The target is an ABM domain-containing protein from Actinomycetota, and the sequence used here may represent a single domain of it.

Target sequence: MAFVCSATWTAKPGEEDTVRDALSHLSPAARQEPGNLYYQAYQSPEEPAVFRIFEVYTDKDAFTAHVSSEHFDQWGTSQAIPVLAERAHKTYETLDF

The site is a largely helical surface, bordered by loops and part of a strand. A minibinder of 63 residues lies against it.

Starting binder: ETIMALLRRRKGWTEEEARAIMRPRVAEIYGIEDGKFSEEDEEMFESYMKHQLKILRAEGLLK

Co-folded model of the target and the binder:
């Protein structure tokens, strides 16, 4: 069983590049975490302010380690999050067939 | 400013002081309204602090 996070970060008008830049640094750093199994940010071509992130971790503690990390603090909490109009995430567990 | 830049400004933080600084940051990360931590949010906060205290201890910042 793996732990899944599906997140949405909607940038404030004019802040799309700020969020994109944050994700460009956050993504490779997240992939270096021992507990990260997958990390993919993507953007809607029709709604450029909307960014989504699909993340998979070995367990819930590994996800908590991600949000506790210095790279999340630097690029997520300190750069992207302050310029979001909306944010949401949901978590899931994999069905391991 | 990152939370780690703030915490690196001095040494000898107590765990209580670190928790007080980090709790509003965790609320922002998880979208928790002020004063409305559920029992589940408190468990998550403790897990978050476990990771942060490990970092602070490794850097010699805790009392």
């Amino acid at each position: 069983m793996a732990f899944v996070c599906s997140a949405t970060w909607t940038a404030k008008p004019g802040e799309e590049d700020t969020v994109r830049d944050a994700l460009s640094h956050l993504s490779p750093a997240a992939r270096q975490e021992p507990g990260n199994l997958y990390y993919q940010a993507y953007q809607s071509p029709e709604e450029p302010a909307v960014f989504r992130i699909f993340e998979v971790y070995t367990d819930k503690d590994a996800f908590t380690a991600h949000v506790s990390s210095e790279h999340f603090d630097q690029w997520g909490t300190s750069q992207a999050i302050p310029v979001l109009a909306e944010r949401a995430h949901k978590t899931y567990e994999t069905l391991d067939f | 400013e990152t939370i780690m830049a703030l915490l690196r400004r001095r040494k000898g933080w107590t765990e209580e002081e670190a928790r007080a600084i980090m709790r509003p940051r965790v609320a922002e990360i998880y979208g928790i309204e002020d004063g409305k931590f559920s029992e589940e949010d408190e468990e998550m906060f403790e897990s978050y602090m476990k990771h942060q205290l490990k970092i602070l201890r490794a850097e010699g910042l805790l009392k």

The binder's N-terminus and first helix meet target E70, D73 and Q74. Its second helix reaches target V67, F72, T77 and R87, and its third runs along the target from D61 to S68. Structures and outcomes alike are computed: a prediction, not an assay, decides how each design fares. All mutations are in the binder, and each design is made from and compared with the parent sequence, the best one so far.

Y30V shortens a second-helix tyrosine that rests against target V67. The design scores far below the parent sequence, and the binder can no longer be placed reliably. Valine is hydrophobic, but it probably lacks the reach and broad surface of the ring.

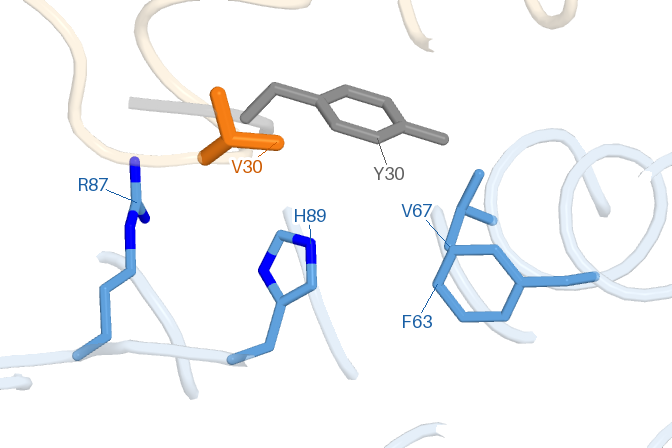
Y30V near target F63, V67, R87 and H89, with the old side chain gray, the new one orange and target residues blue. The close-ups each come from a single predicted structure, whose polar contacts are dashed; the text goes by what most predictions agree on, which may be fewer bonds.

R25K/Q52F alters two helices. Binder R25 forms a salt bridge with target D73 and leans on T77, while binder Q52 lies against target S68 and hydrogen bonds to its backbone. Predicted binding is greatly improved, and this becomes the parent sequence. K25 has no lasting target contact, F52 only grazes S68, and binder H51 loses its contact with that serine. These losses do not explain the gain, and the design does not separate the two mutations.

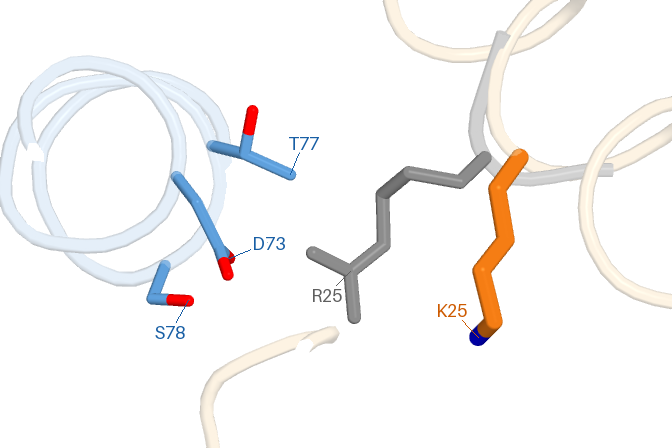
R25K beside target D73, T77 and S78.

I29V removes one carbon from a second-helix side chain nestled against target F72 and T77. The mutation is predicted to diminish binding sharply, leaving no well-defined binding mode. Such sensitivity suggests that isoleucine's full length is needed to fill the space between these residues.

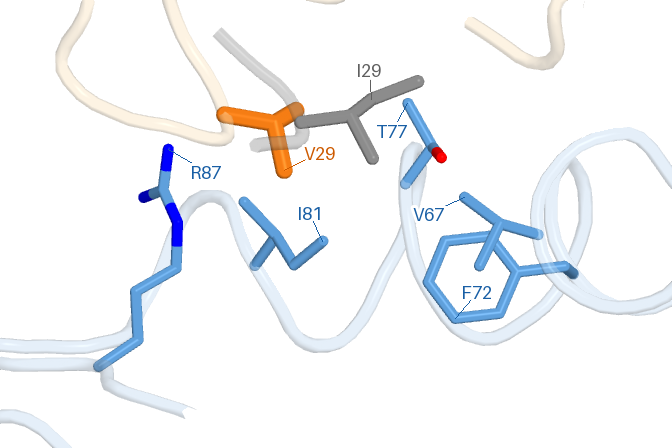
I29V, laid onto the parent's pose, among target V67, F72, T77, I81 and R87.

F52Q/I55R replaces two third-helix residues that only brush target S68. Predicted binding is essentially unchanged, and neither mutation is kept. Both new side chains hydrogen bond to the S68 backbone, and R55 forms a salt bridge with target E70. The added polar contacts may only repay the cost of shedding water, or the mutations may offset each other.

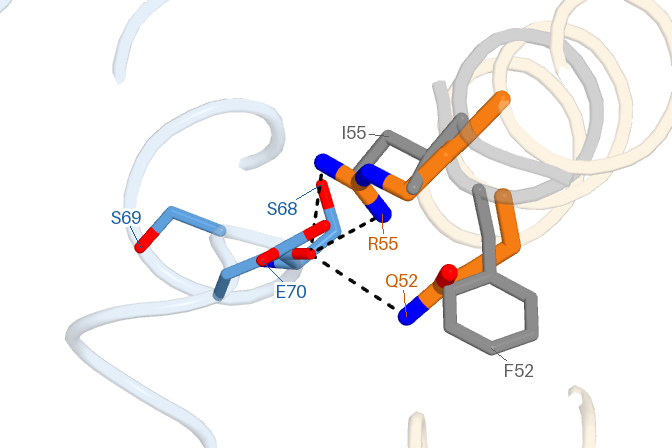
F52Q/I55R beside target S68, S69 and E70.

Y30F/A58E removes the hydroxyl from the tyrosine, which now touches target V67 and H89, and adds a charge at a third-helix position with no regular target contact. The design scores about level with the parent sequence, which stays. F30 lies against target F63, V67 and H89, while E58 finds no partner. The ring seems to matter more at position 30 than the hydroxyl.

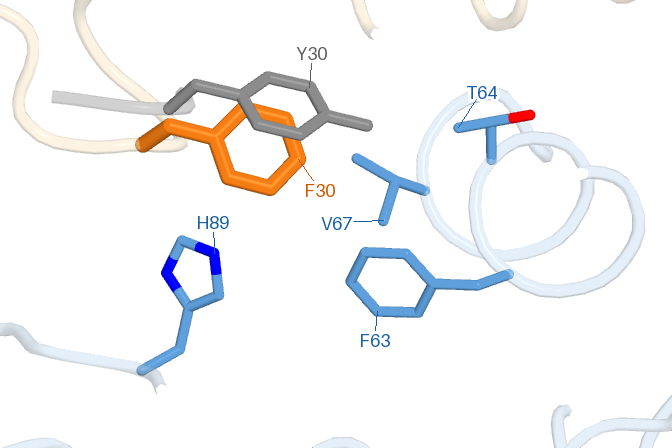
Y30F among target F63, T64, V67 and H89.

T2I/M44Q changes a threonine in the N-terminal loop, resting on target D73 and Q74, and a third-helix methionine that skims target T64. Predicted binding is much reduced, and the binder's placement becomes uncertain. Threonine may suit its polar neighbors or cap the first helix, and methionine may support the binder's fold, but either mutation could be responsible.

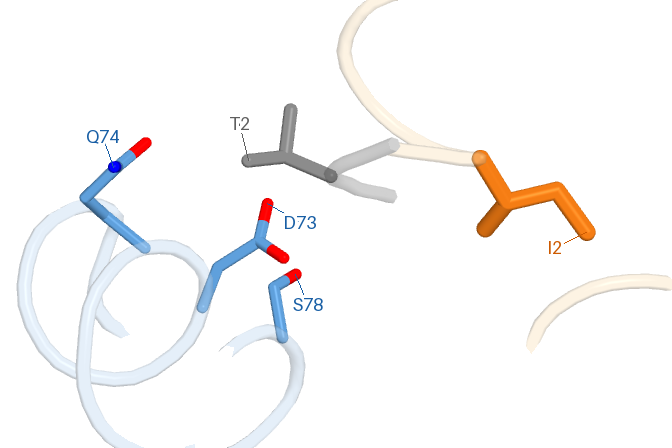
T2I, laid onto the parent's pose, near target D73, Q74 and S78.

In Y48N, a small amide replaces the third-helix tyrosine covering target V67 and S68. This design scores far below the parent sequence and yields no dependable complex. Asparagine can form hydrogen bonds, but it is probably too short and polar to cover the valine as the ring does.

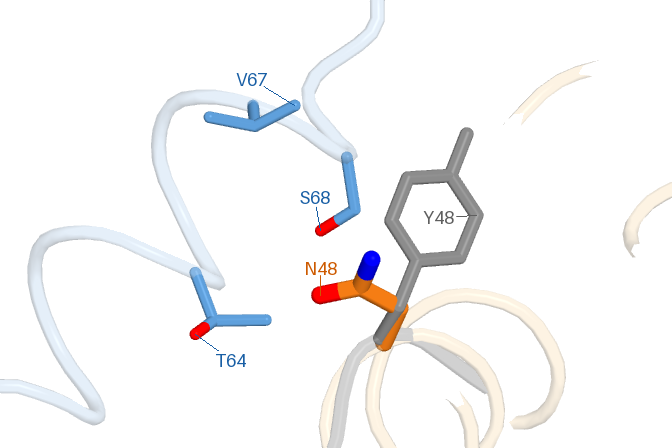
Y48N, laid onto the parent's pose, facing target T64, V67 and S68.

I3L/Y30E involves separate parts of the interface. I3, in the first helix, touches target D73 and makes a backbone hydrogen bond to it, while Y30 meets target V67 and H89. The pair is predicted to diminish binding greatly, and no clear orientation emerges. A carboxylate beside nonpolar V67 is a plausible cause, although the leucine may also contribute.

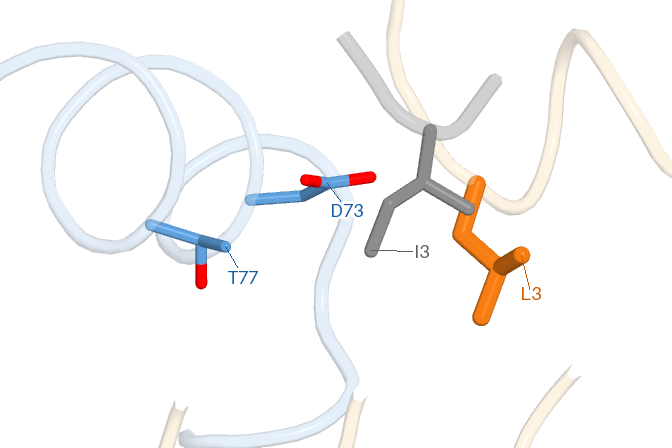
I3L next to target D73 and T77.

K50N exchanges a third-helix lysine, which forms a salt bridge with target D61, for a shorter neutral residue. Predicted binding is strongly reduced. N50 keeps no contact with the target, and the binder shifts on the site, suggesting that the charge pair helps hold the helix in register.

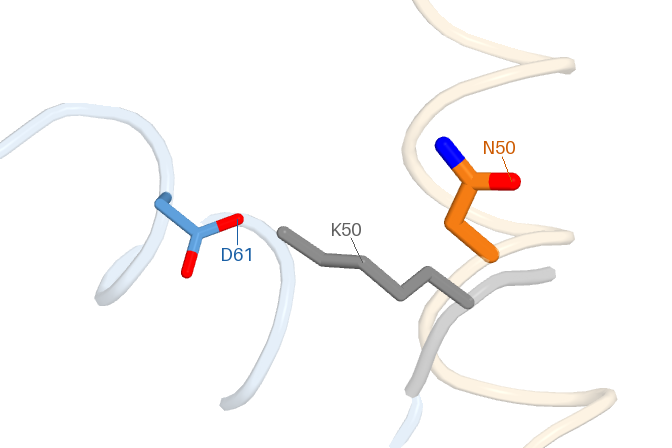
K50N opposite target D61.

D34N neutralizes an aspartate in a binder loop that does not engage the target. With predicted binding about the same, the parent sequence is retained. N34 also stays clear, although binder I29 gains a backbone hydrogen bond to target R87. The charge at this position appears to matter little.

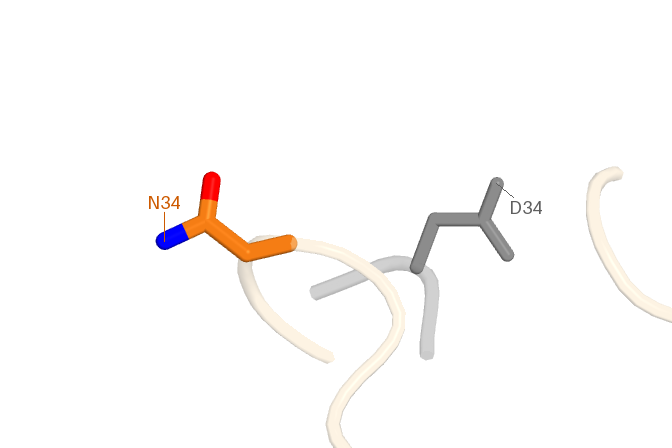
D34N, with no target residue close enough to be drawn.

H51T replaces a third-helix histidine that hydrogen bonds to both the side chain and backbone of target D61 and rests on T64 and A65. The result scores far below the parent sequence, with no convincing bound arrangement. Threonine is polar too, but it probably cannot span the distance to D61 while covering the neighboring helical turn.

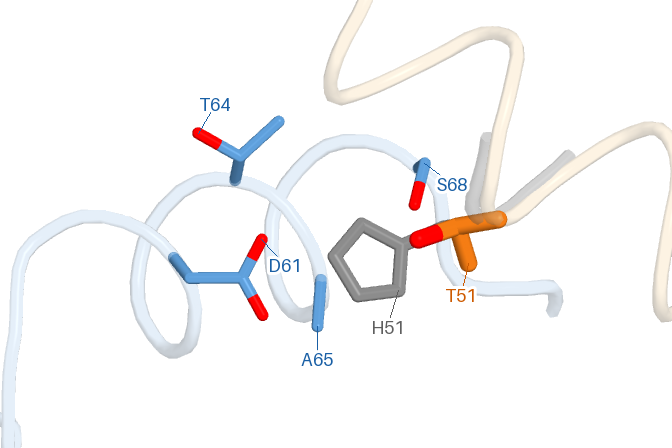
H51T, laid onto the parent's pose, near target D61, T64, A65 and S68.

I3E puts a carboxylate on the residue that lies against target D73 and bonds to it through the backbone. Predicted binding is severely reduced, and the binder has no settled position. Repulsion between the two acids, along with the loss of isoleucine's packing, is a likely reason.

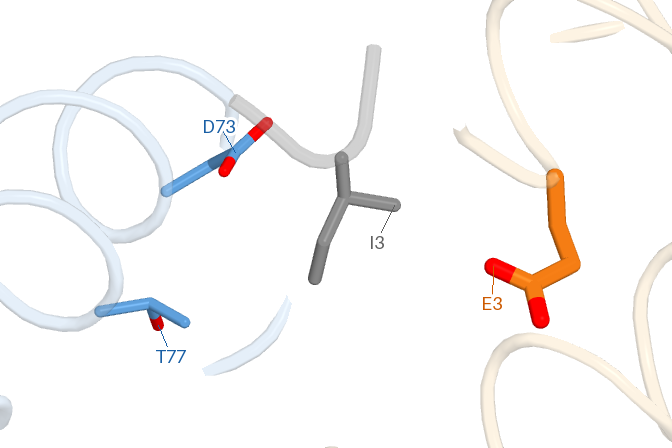
I3E, laid onto the parent's pose, beside target D73 and T77.

I55R, now on its own, replaces the isoleucine that lightly touches target S68. It is predicted to boost binding and joins the parent sequence. R55 hydrogen bonds to the S68 backbone and lies along target S69, so a long hydrogen bond donor seems to suit this polar edge. Since F52Q/I55R brought no gain, phenylalanine appears preferable to glutamine at position 52, at least alongside R55.

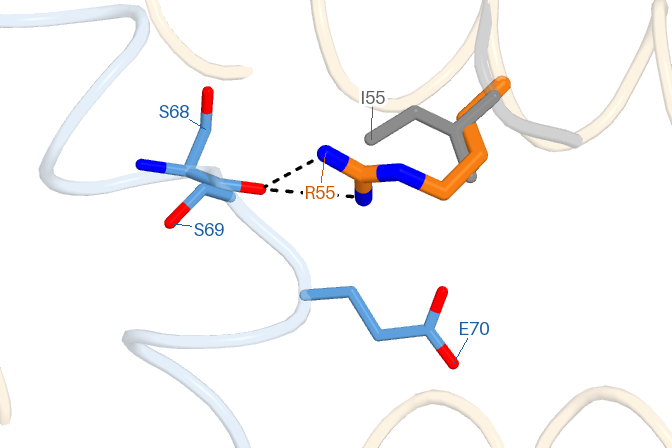
I55R alongside target S68, S69 and E70.

M4E/Y30R introduces two charges. First-helix M4 rests on target E70 and makes a backbone hydrogen bond to D73, and Y30 covers target V67. The design scores far below the parent sequence, and its binding mode is unresolved. An acid among acids and a cation against valine could each be costly, and their effects cannot be separated here.

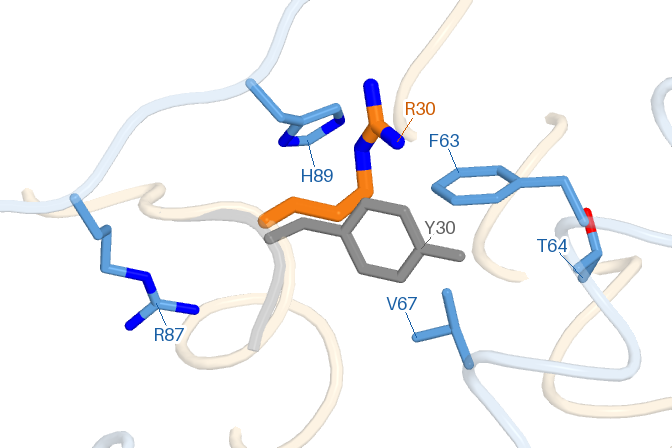
Y30R, laid onto the parent's pose, among target F63, T64, V67, R87 and H89.

E28Y changes a second-helix glutamate whose only contact is a backbone hydrogen bond to target R87. Predicted binding is improved, and the mutation is carried forward. Y28 preserves that bond and also settles against target I81. The gain probably comes from covering nonpolar surface that glutamate left unused.

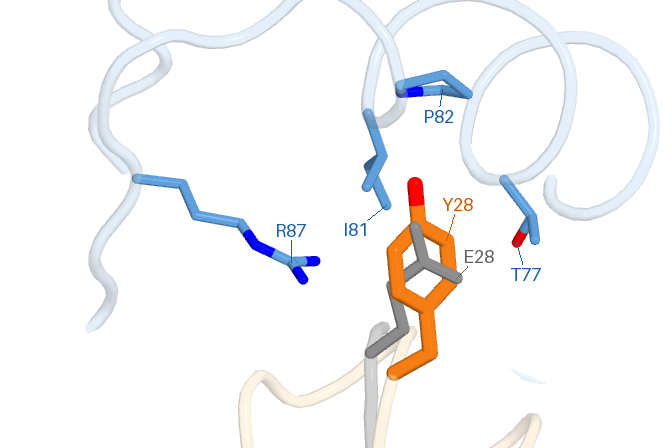
E28Y near target T77, I81, P82 and R87.

Y48I substitutes a branched hydrocarbon for the ring lying over target V67 and S68. The mutation is predicted to diminish binding substantially. I48 touches target T64 instead, and contacts elsewhere rearrange: some appear, but the backbone bonds from binder M4 to target D73 and from binder I29 to target R87 are lost. Taken with Y48N, this suggests that the position needs tyrosine's size and shape, beyond simple hydrophobicity.

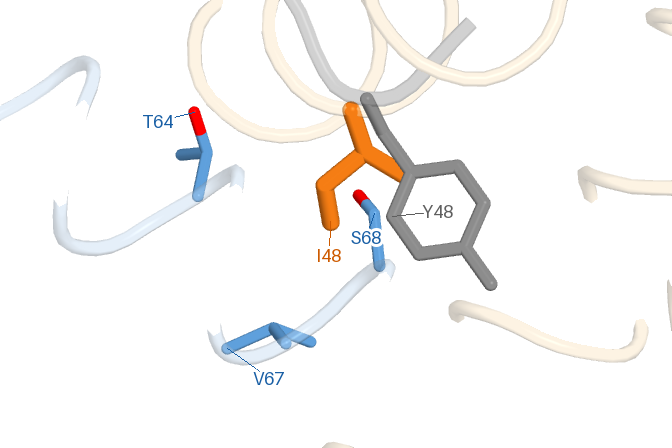
Y48I facing target T64, V67 and S68.

I3W enlarges the first-helix residue that sits against target D73. The design scores far below the parent sequence. W3 retains both the packing and the backbone hydrogen bond, so the contacts do not account for the loss. The bulky indole may fit poorly at the start of the helix.

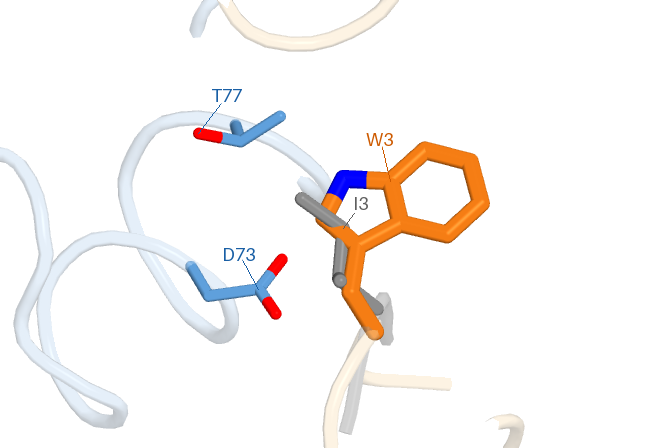
I3W beside target D73 and T77.

R8Y trades the first-helix arginine, salt-bridged to target E70, for a neutral aromatic residue. Predicted binding is greatly reduced. Y8 makes no sustained target contact, and binder R55 loses its hold on target S69. A long, positively charged side chain probably serves to complement this acidic part of the site.

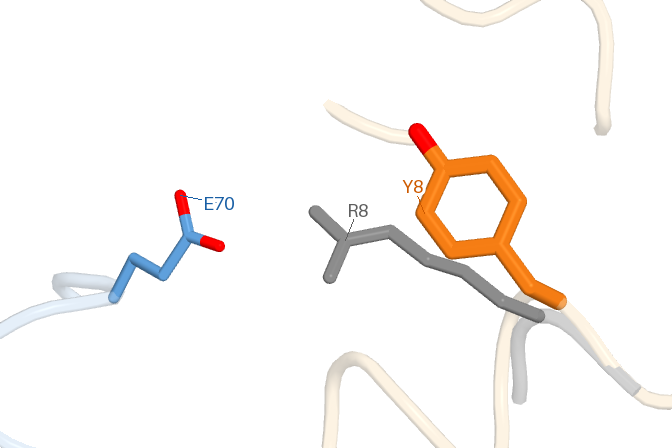
R8Y opposite target E70.

H51M places a flexible, nonpolar side chain where histidine hydrogen bonds to target D61 and touches T64 and A65. This is predicted to diminish binding steeply. M51 lies against D61 and A65 without hydrogen bonding, and D61 also loses its hydrogen bond from binder S47 and its salt bridge with binder K50. Histidine seems to organize a polar network that neither methionine nor threonine can maintain.

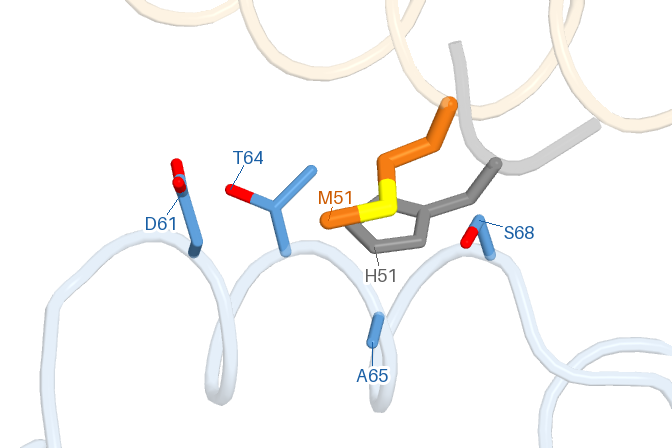
H51M among target D61, T64, A65 and S68.

The best design overall carries R25K/E28Y/Q52F/I55R. It scores far above the starting binder, and its interface is predicted with confidence.

Final binder: ETIMALLRRRKGWTEEEARAIMRPKVAYIYGIEDGKFSEEDEEMFESYMKHFLKRLRAEGLLK

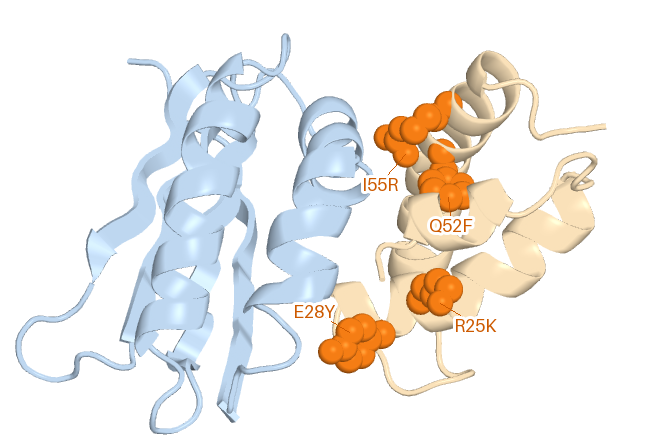
The final complex, with the target pale blue, the binder pale orange and side chains that differ from the start as orange spheres.

The predictions favor a binder that covers this target's nonpolar patches with large, well-fitting side chains. Target V67 is best met by tyrosine at binder position 48 and an aromatic ring, tyrosine or phenylalanine, at 30. Isoleucine at 29 fits against target F72 and T77, and tyrosine at 28 extends the cover to target I81. The polar surroundings call for specific partners: binder H51 and K50 for target D61, binder R8 for target E70, the backbone of binder I3 and M4 for target D73, and binder R55 for the backbone of target S68. Binder K25 and F52 are favored together, although they make little direct contact.

The predictions argue against shrinking the side chains at binder positions 29, 30 and 48, removing the partners of target D61 and E70, and placing an acid or a very bulky ring at binder position 3. Charges at positions 4 and 30 are also suspect, though they appear only in paired mutations. Additional contacts alone are an unreliable guide to better predicted binding.